A binder for this site on DinB, a damage-inducible protein from Pseudomonadota, faces a chemically mixed surface. Nonpolar side chains lie among histidines and an arginine on the target's helices, while neighboring loops present leucines, charged groups and backbone available for hydrogen bonding. The problem is to cover the greasy parts while giving the polar groups suitable partners.

The target sequence is: MIKQLIGYKAWANRELFDCLLALPTDIASEPRHTIIRLLNHVHVVDQIFRAHLSATQHGHRALNTLATPSLNELWAAVQEMDQWYLGYTSGLTDEQLQQRLDFVFVDGTAGNLSRAEMLLHVVNHGTYHRGAVGELLHQCSSAPPRDVLTRYF

The starting design, a minibinder of 70 residues, is: QPTLEEIIADLARYSPAIGAAAERVLRDKGRSLVDLFRLQDLVHDYQEDNGPDPDLEDAAEAFLRRFEDY

Computed backbone of the complex, before any changes:
Amino acid sequence: MIKQLIGYKAWANRELFDCLLALPTDIASEPRHTIIRLLNHVHVVDQIFRAHLSATQHGHRALNTLATPSLNELWAAVQEMDQWYLGYTSGLTDEQLQQRLDFVFVDGTAGNLSRAEMLLHVVNHGTYHRGAVGELLHQCSSAPPRDVLTRYF
Amino acid sequence: QPTLEEIIADLARYSPAIGAAAERVLRDKGRSLVDLFRLQDLVHDYQEDNGPDPDLEDAAEAFLRRFEDY
Repeated sequence: MIKQLIGYKAWANRELFDCLLALPTDIASEPRHTIIRLLNHVHVVDQIFRAHLSATQHGHRALNTLATPSLNELWAAVQEMDQWYLGYTSGLTDEQLQQRLDFVFVDGTAGNLSRAEMLLHVVNHGTYHRGAVGELLHQCSSAPPRDVLTRYF
Repeated sequence: QPTLEEIIADLARYSPAIGAAAERVLRDKGRSLVDLFRLQDLVHDYQEDNGPDPDLEDAAEAFLRRFEDY
């Protein structure tokens, strides 16, 4: 199930970024900026959980950056991240998925979650914010992609 | 550790606009992502105009951590 959900994450991100990159350059700048900020926040959280899952450092002191990337820069980073999660999850046994990990949140509080719980959060968190992006696209008179898990299956 | 009001006072010393944006975030208890992004944009713009400021970055990040969720 988790491996399928990570595949869904990658598929949904590609559908959304293809839509965003095809937008006319003359749409209202504020909704476009907010969309990029939301998706950058998702990417920062993905980077943080990648670090916890791989026992490496991430260096983030907040859950978004002060600077806003270009859409092309963000998409390139998200593609690399989605490939990392696909590779990571493909190599996990059921026992490894149930293993609990200790980590520290950016505010210094202790975290203890299984790999499965962390991966589920990553997928769910991305889905939540893609829903908000879809509403912003609708407000720009643009049709968002049909981001529904049952369409991916 | 400093209060949210003390951090806002520190931020306001850099710019009234930054202070006002932080006040807006506090009033809504960080529930508006647009307000959070506005604060971050103002801090970024200040540094583009005045050069990098690690103390401003530290204050902004300390404030934002009180409201951000994963």

Nothing here is measured in a laboratory; both the structures and the effect of each edit are computed.

At the start, the binder's third helix lies against target His33, Thr34, Arg37 and Leu38, and against Leu66 and Ala67 in a target loop. Its fourth helix meets target Arg61 in the same loop, and its tail places Tyr70 on a hydrophobic patch. Each trial makes one edit to the running best, which at first is the starting design.

## Trial 1: p.His44Leu

With p.His44Leu, in the binder's third helix, predicted binding is much weaker. The histidine rests against target Leu66 and Ala67, so leucine might seem a natural partner for them. The edited binder cannot be placed reliably on the target, however, which leaves no new contacts to explain the loss. His44 stays.

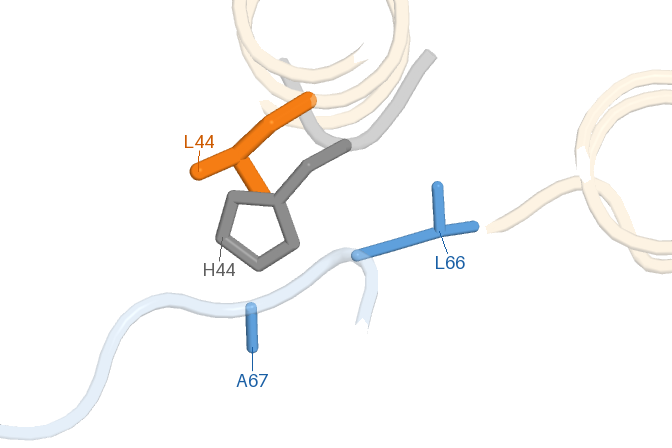
The p.His44Leu edit beside target Leu66 and Ala67, with the old side chain in gray, the new one in orange and target residues in blue. Each close-up shows one of several predicted models, with close polar atoms joined by dashes; the discussion ignores those that don't recur across predictions.

## Trial 2: p.Glu68Ile

The tail edit p.Glu68Ile is expected to reduce affinity and is dropped. Binder Glu68 lies against target Leu63 and hydrogen-bonds to its backbone. An isoleucine side chain cannot form that bond, and it only grazes Leu63. Binder Glu61 also loses its packing and salt bridge with target Arg61, suggesting that the tail's polar contact helps position the fourth helix.

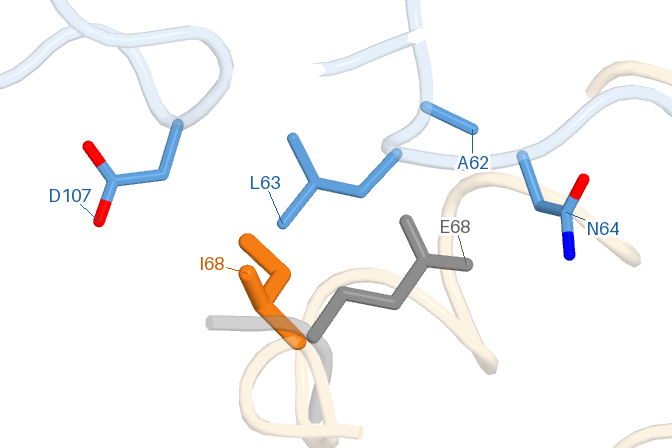
The p.Glu68Ile edit with target Ala62, Leu63, Asn64 and Asp107.

## Trial 3: p.Glu61Arg

A binder carrying p.Glu61Arg in its fourth helix is predicted to bind far worse. The original glutamate packs against target Arg61 and forms a salt bridge with it. Reversing the charge plausibly turns attraction into repulsion, although the variant yields no trustworthy arrangement in which to check this. The running best is unchanged.

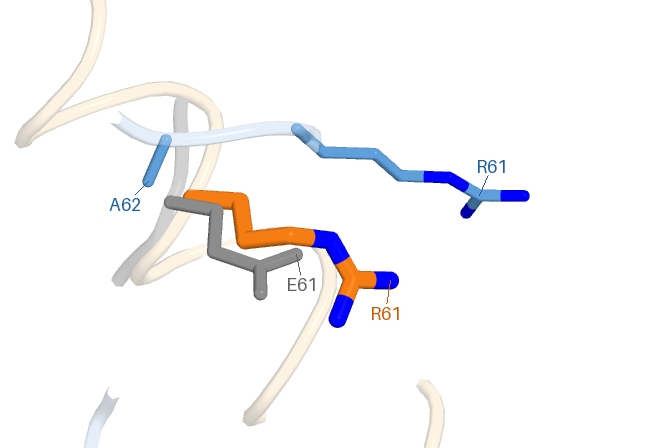
The binder's p.Glu61Arg edit near target Arg61 and Ala62.

## Trial 4: p.Phe37Val

The calculation disfavors p.Phe37Val in the third helix. Binder Phe37 spans Thr34, Arg37 and Leu38 on a target helix, whereas the smaller valine reaches only Arg37. Contacts appear elsewhere: binder Leu33 touches target Thr34, binder Glu68 hydrogen-bonds to the backbone of target Asn64, and the backbone of binder Asp69 bonds to target His41. They apparently do not make up for the ring's broad coverage, and Phe37 is retained.

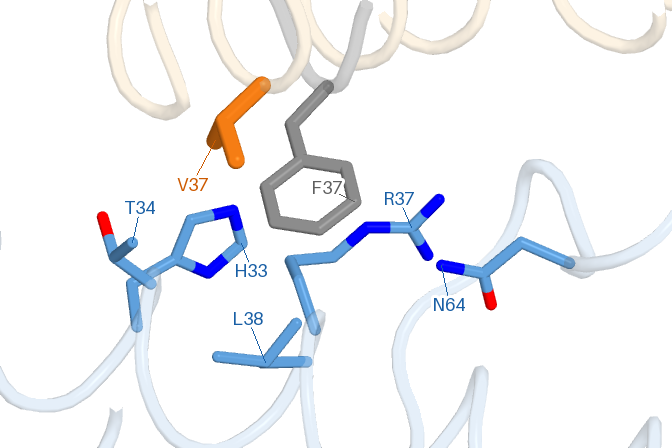
The p.Phe37Val edit with target His33, Thr34, Arg37, Leu38 and Asn64.

## Trial 5: p.Glu61Tyr

Predicted binding is much stronger with p.Glu61Tyr in the fourth helix. Tyrosine gives up glutamate's salt bridge to target Arg61, but still lies against that residue and extends over target Ala62 and Leu66. Binder Gln40 also gains packing against target Arg37. An aromatic ring suits both arginine and nonpolar neighbors, and this wider coverage of the loop seems worth more than the charge pair. The variant becomes the running best.

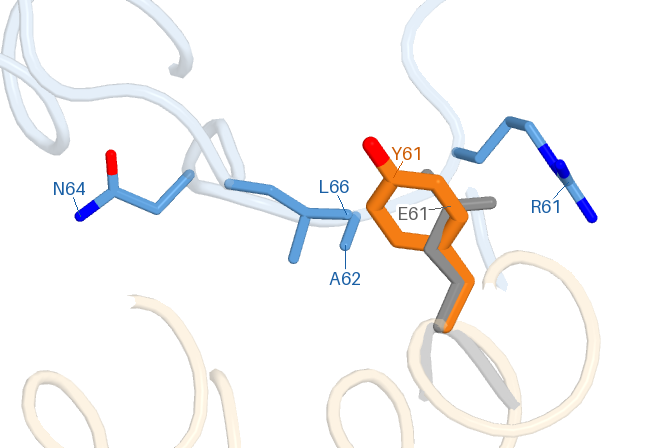
The p.Glu61Tyr edit against target Arg61, Ala62, Asn64 and Leu66.

## Trial 6: p.His44Leu with Tyr61

Repeated on the design containing Tyr61, p.His44Leu is predicted to bind far more weakly and is set aside. This time the contacts can be compared: leucine keeps target Ala67 but loses target Leu66. Binder Gln40 also stops packing against target Arg37. A new salt bridge from binder Glu57 to target Arg61 does not compensate, nor does the separation of binder Arg65 from that positive charge. Histidine may simply fit this part of the loop better.

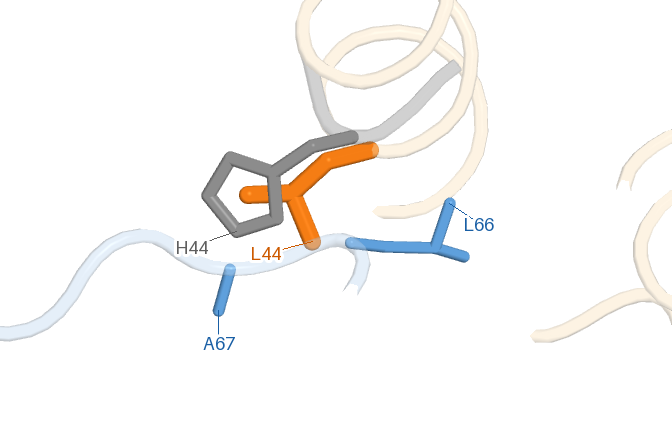
The p.His44Leu edit in the Tyr61 design, with target Leu66 and Ala67.

## Trial 7: p.His44Ile

At the same position, p.His44Ile is strongly disfavored by the calculation. Isoleucine touches target Leu66 and Ala67 just as histidine does, though neighboring binder Val43 loses its hold on Leu66. The contacts do not fully explain so large an effect. Since both aliphatic replacements fare badly, histidine's flat shape or polarity may matter, and it remains in place.

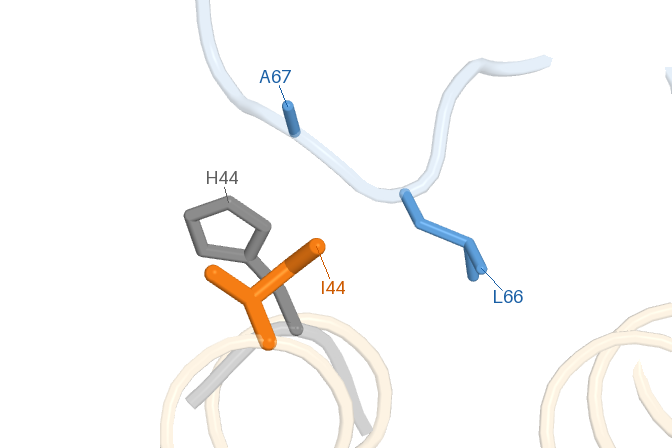
The p.His44Ile edit next to target Leu66 and Ala67.

## Trial 8: p.Asp58Tyr

Introducing p.Asp58Tyr into the fourth helix makes predicted binding weaker. Binder Asp58 forms a salt bridge with target Arg61, which the tyrosine hardly reaches. The like-charge approach between binder Arg65 and target Arg61 also disappears, without rescuing the variant. Unlike the ring at binder position 61, this one appears to surrender a charge pair with little packing in return. The aspartate is kept.

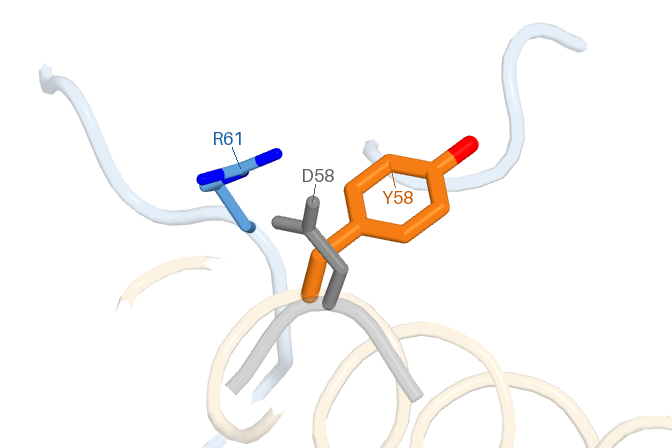
The p.Asp58Tyr edit and target Arg61.

## Trial 9: p.Asp41Glu

The edit p.Asp41Glu, which lengthens an acidic side chain in the third helix, is expected to reduce affinity. Glutamate preserves aspartate's hydrogen bond to target His33, packs against target His33 and Arg37, and adds a salt bridge to the latter.

Its neighbors' contacts shift as well. Binder Phe37 trades target Thr34 for His41 and Asn64, binder Gln40 trades packing on target Arg37 for a hydrogen bond to the Asn64 backbone, and binder Arg65 loses its bond to the backbone of target Arg61. The extra length may disturb the surrounding fit, but these mixed changes identify no single cause. The edit is not carried forward.

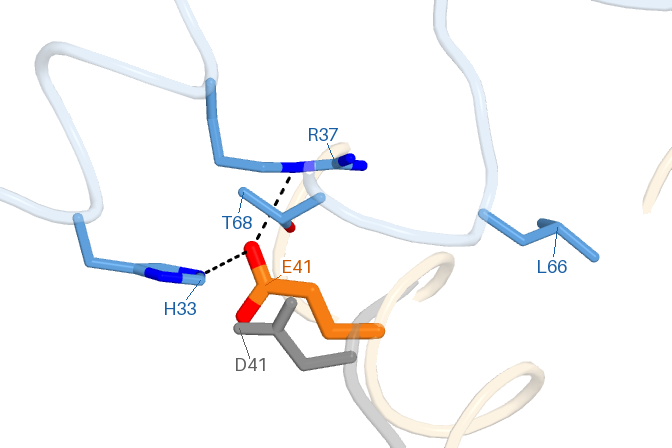
The p.Asp41Glu edit with target His33, Arg37, Leu66 and Thr68.

## Trial 10: p.Leu33Met

With p.Leu33Met in the third helix, the design is predicted to bind more tightly. In the running best, binder Leu33 touches target Leu38; methionine keeps that contact and also reaches target His41. Its longer, flexible side chain probably covers surface that branched leucine cannot. Met33 joins Tyr61 in the running best.

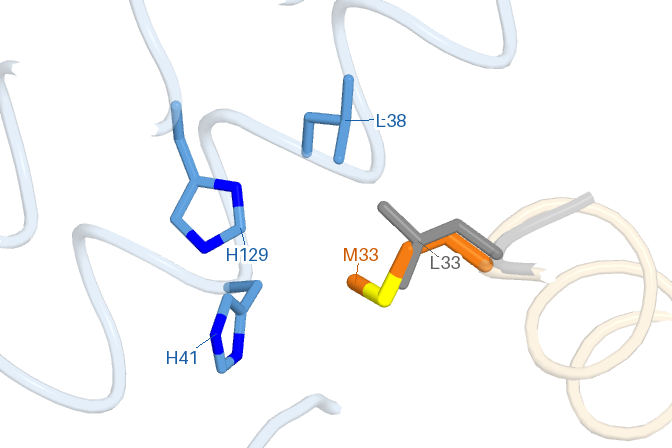
The p.Leu33Met edit beside target Leu38, His41 and His129.

## Trial 11: p.Glu68Asn

The tail variant p.Glu68Asn is predicted to bind worse and is discarded. Asparagine still rests against target Leu63 but lacks glutamate's hydrogen bond to its backbone, and binder Arg65 loses its bond to the backbone of target Arg61. This comes despite a new salt bridge from binder Asp41 to target Arg37 and new packing of binder Glu57 on target Leu66. Both replacements of Glu68 lose the Leu63 hydrogen bond, which suggests that the position needs reach as well as polarity.

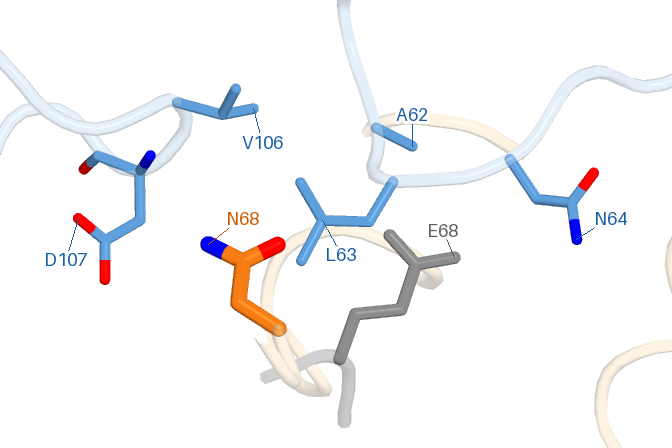
The p.Glu68Asn edit with target Ala62, Leu63, Asn64, Val106 and Asp107.

## Trial 12: p.Gln40Tyr

In the third helix, p.Gln40Tyr is expected to enhance affinity. Glutamine hydrogen-bonds to target Arg37 and touches target Leu66. Tyrosine loses that bond but lies across target Arg37, Asn64, Thr65 and Leu66, and hydrogen-bonds to the backbone of target Leu63 and Asn64. A broad ring with a polar tip seems well matched to this loop.

Other gains may contribute: binder Asp41 forms a salt bridge with target Arg37, binder Glu57 meets target Leu66, and binder Arg65 meets target Asp107. Tyr40 is carried forward with Met33 and Tyr61.

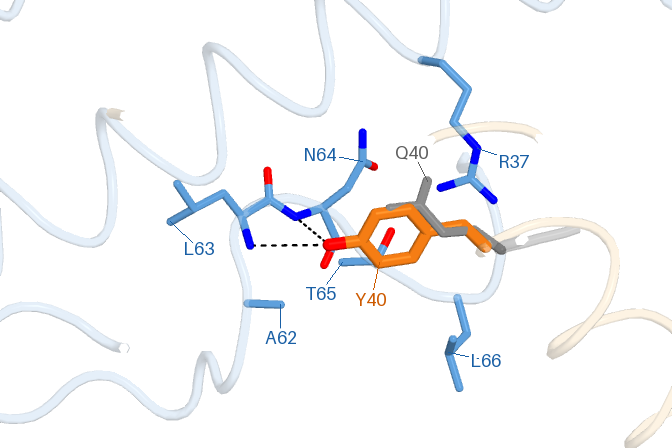
The p.Gln40Tyr edit with target Arg37 and the loop from Ala62 to Leu66.

## Trial 13: p.Glu23Gln

Predicted binding is essentially unchanged by p.Glu23Gln in the second helix. Neither side chain makes a lasting contact with the target, which probably explains why removing the charge matters so little. The running best keeps Glu23.

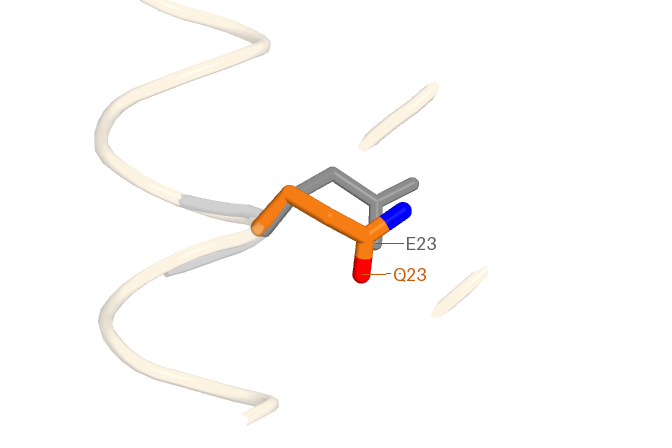
The p.Glu23Gln edit, with no target residue near enough to be drawn.

## Trial 14: p.Phe37Met

The third-helix edit p.Phe37Met is disfavored by the calculation and is not adopted. Methionine retains contact with target Arg37 and Leu38 but misses Thr34, which phenylalanine covers. Valine at this position also misses Thr34, so both results point to the value of a ring wide enough to span the whole patch.

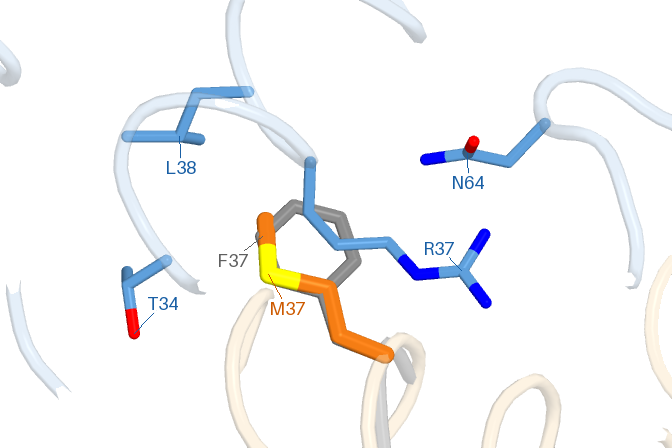
The p.Phe37Met edit against target Thr34, Arg37, Leu38 and Asn64.

## Trial 15: p.Arg65Thr

With p.Arg65Thr in the fourth helix, the design is predicted to bind about equally well. Binder Arg65 hydrogen-bonds to the backbone of target Arg61 and touches target Val106 and Asp107, but it also brings its positive charge close to that of Arg61. Threonine keeps only the Asp107 contact, while binder Tyr40 picks up target Ala62. Lost contacts and relieved repulsion may roughly cancel. Arg65 stays.

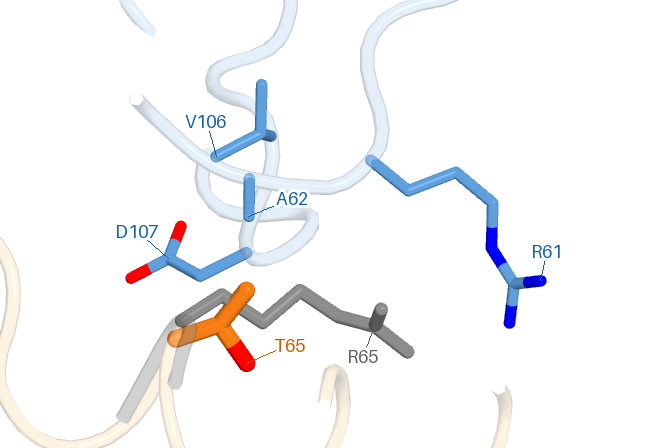
The p.Arg65Thr edit with target Arg61, Ala62, Val106 and Asp107.

## Trial 16: p.Asp69Ser

The tail edit p.Asp69Ser leaves expected affinity about where it is. Aspartate and serine each only brush target His41 and Leu63, so little seems to depend on this side chain. The running best keeps Asp69.

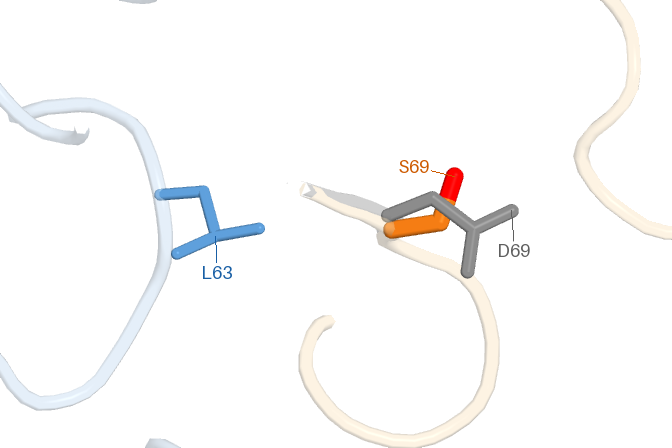
The p.Asp69Ser edit near target Leu63.

## The resulting design and the site's preferences

The best design overall is the one from trial 12, which combines p.Leu33Met, p.Gln40Tyr and p.Glu61Tyr. Its predicted binding is much stronger than that of the starting design, and its interface is modelled with confidence.

Its sequence is: QPTLEEIIADLARYSPAIGAAAERVLRDKGRSMVDLFRLYDLVHDYQEDNGPDPDLEDAAYAFLRRFEDY

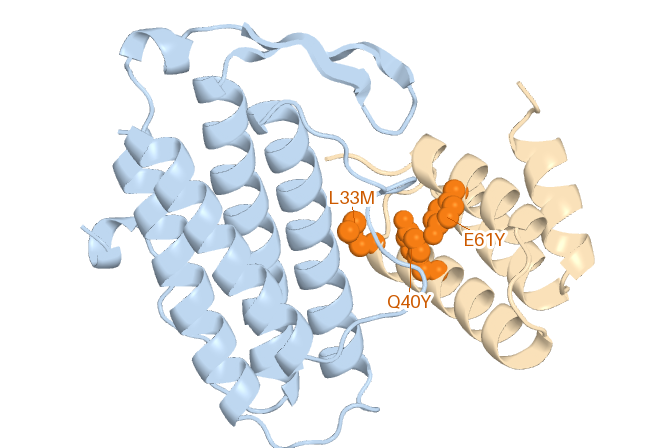
The whole final complex, with the target in pale blue, the binder in pale orange and the changed side chains Met33, Tyr40 and Tyr61 as orange spheres.

The predictions favor broad coverage of the target loop from Arg61 to Ala67. Tyrosine at binder position 61 gives the largest gain, and tyrosine at position 40 combines packing with hydrogen bonds to the loop's backbone. Both meet target Leu66, as does binder His44, which is strongly preferred to leucine or isoleucine. Against the target's helices, the calculation favors a wide aromatic ring at binder position 37 and a long, flexible side chain at position 33, where methionine reaches target Leu38, His41 and, in the final model, His129. Binder Tyr70 covers target Val45, Ile48, Phe49, Leu63, Phe105 and Val106 and looks like an anchor, though no trial tests it.

Around this packing, the predictions favor keeping the binder's well-placed acids: Asp41 by target His33 and Arg37, Asp58 paired with target Arg61, and Glu68 reaching the backbone of target Leu63. Binder positions 23, 65 and 69 each tolerate the one replacement tried. The changes to avoid, as computed, are arginine at binder position 61 facing target Arg61, nonaromatic replacements for the rings at 37 and 44, a longer acid at 41, and giving up a salt bridge or backbone hydrogen bond at 58 or 68 without gaining real packing in exchange.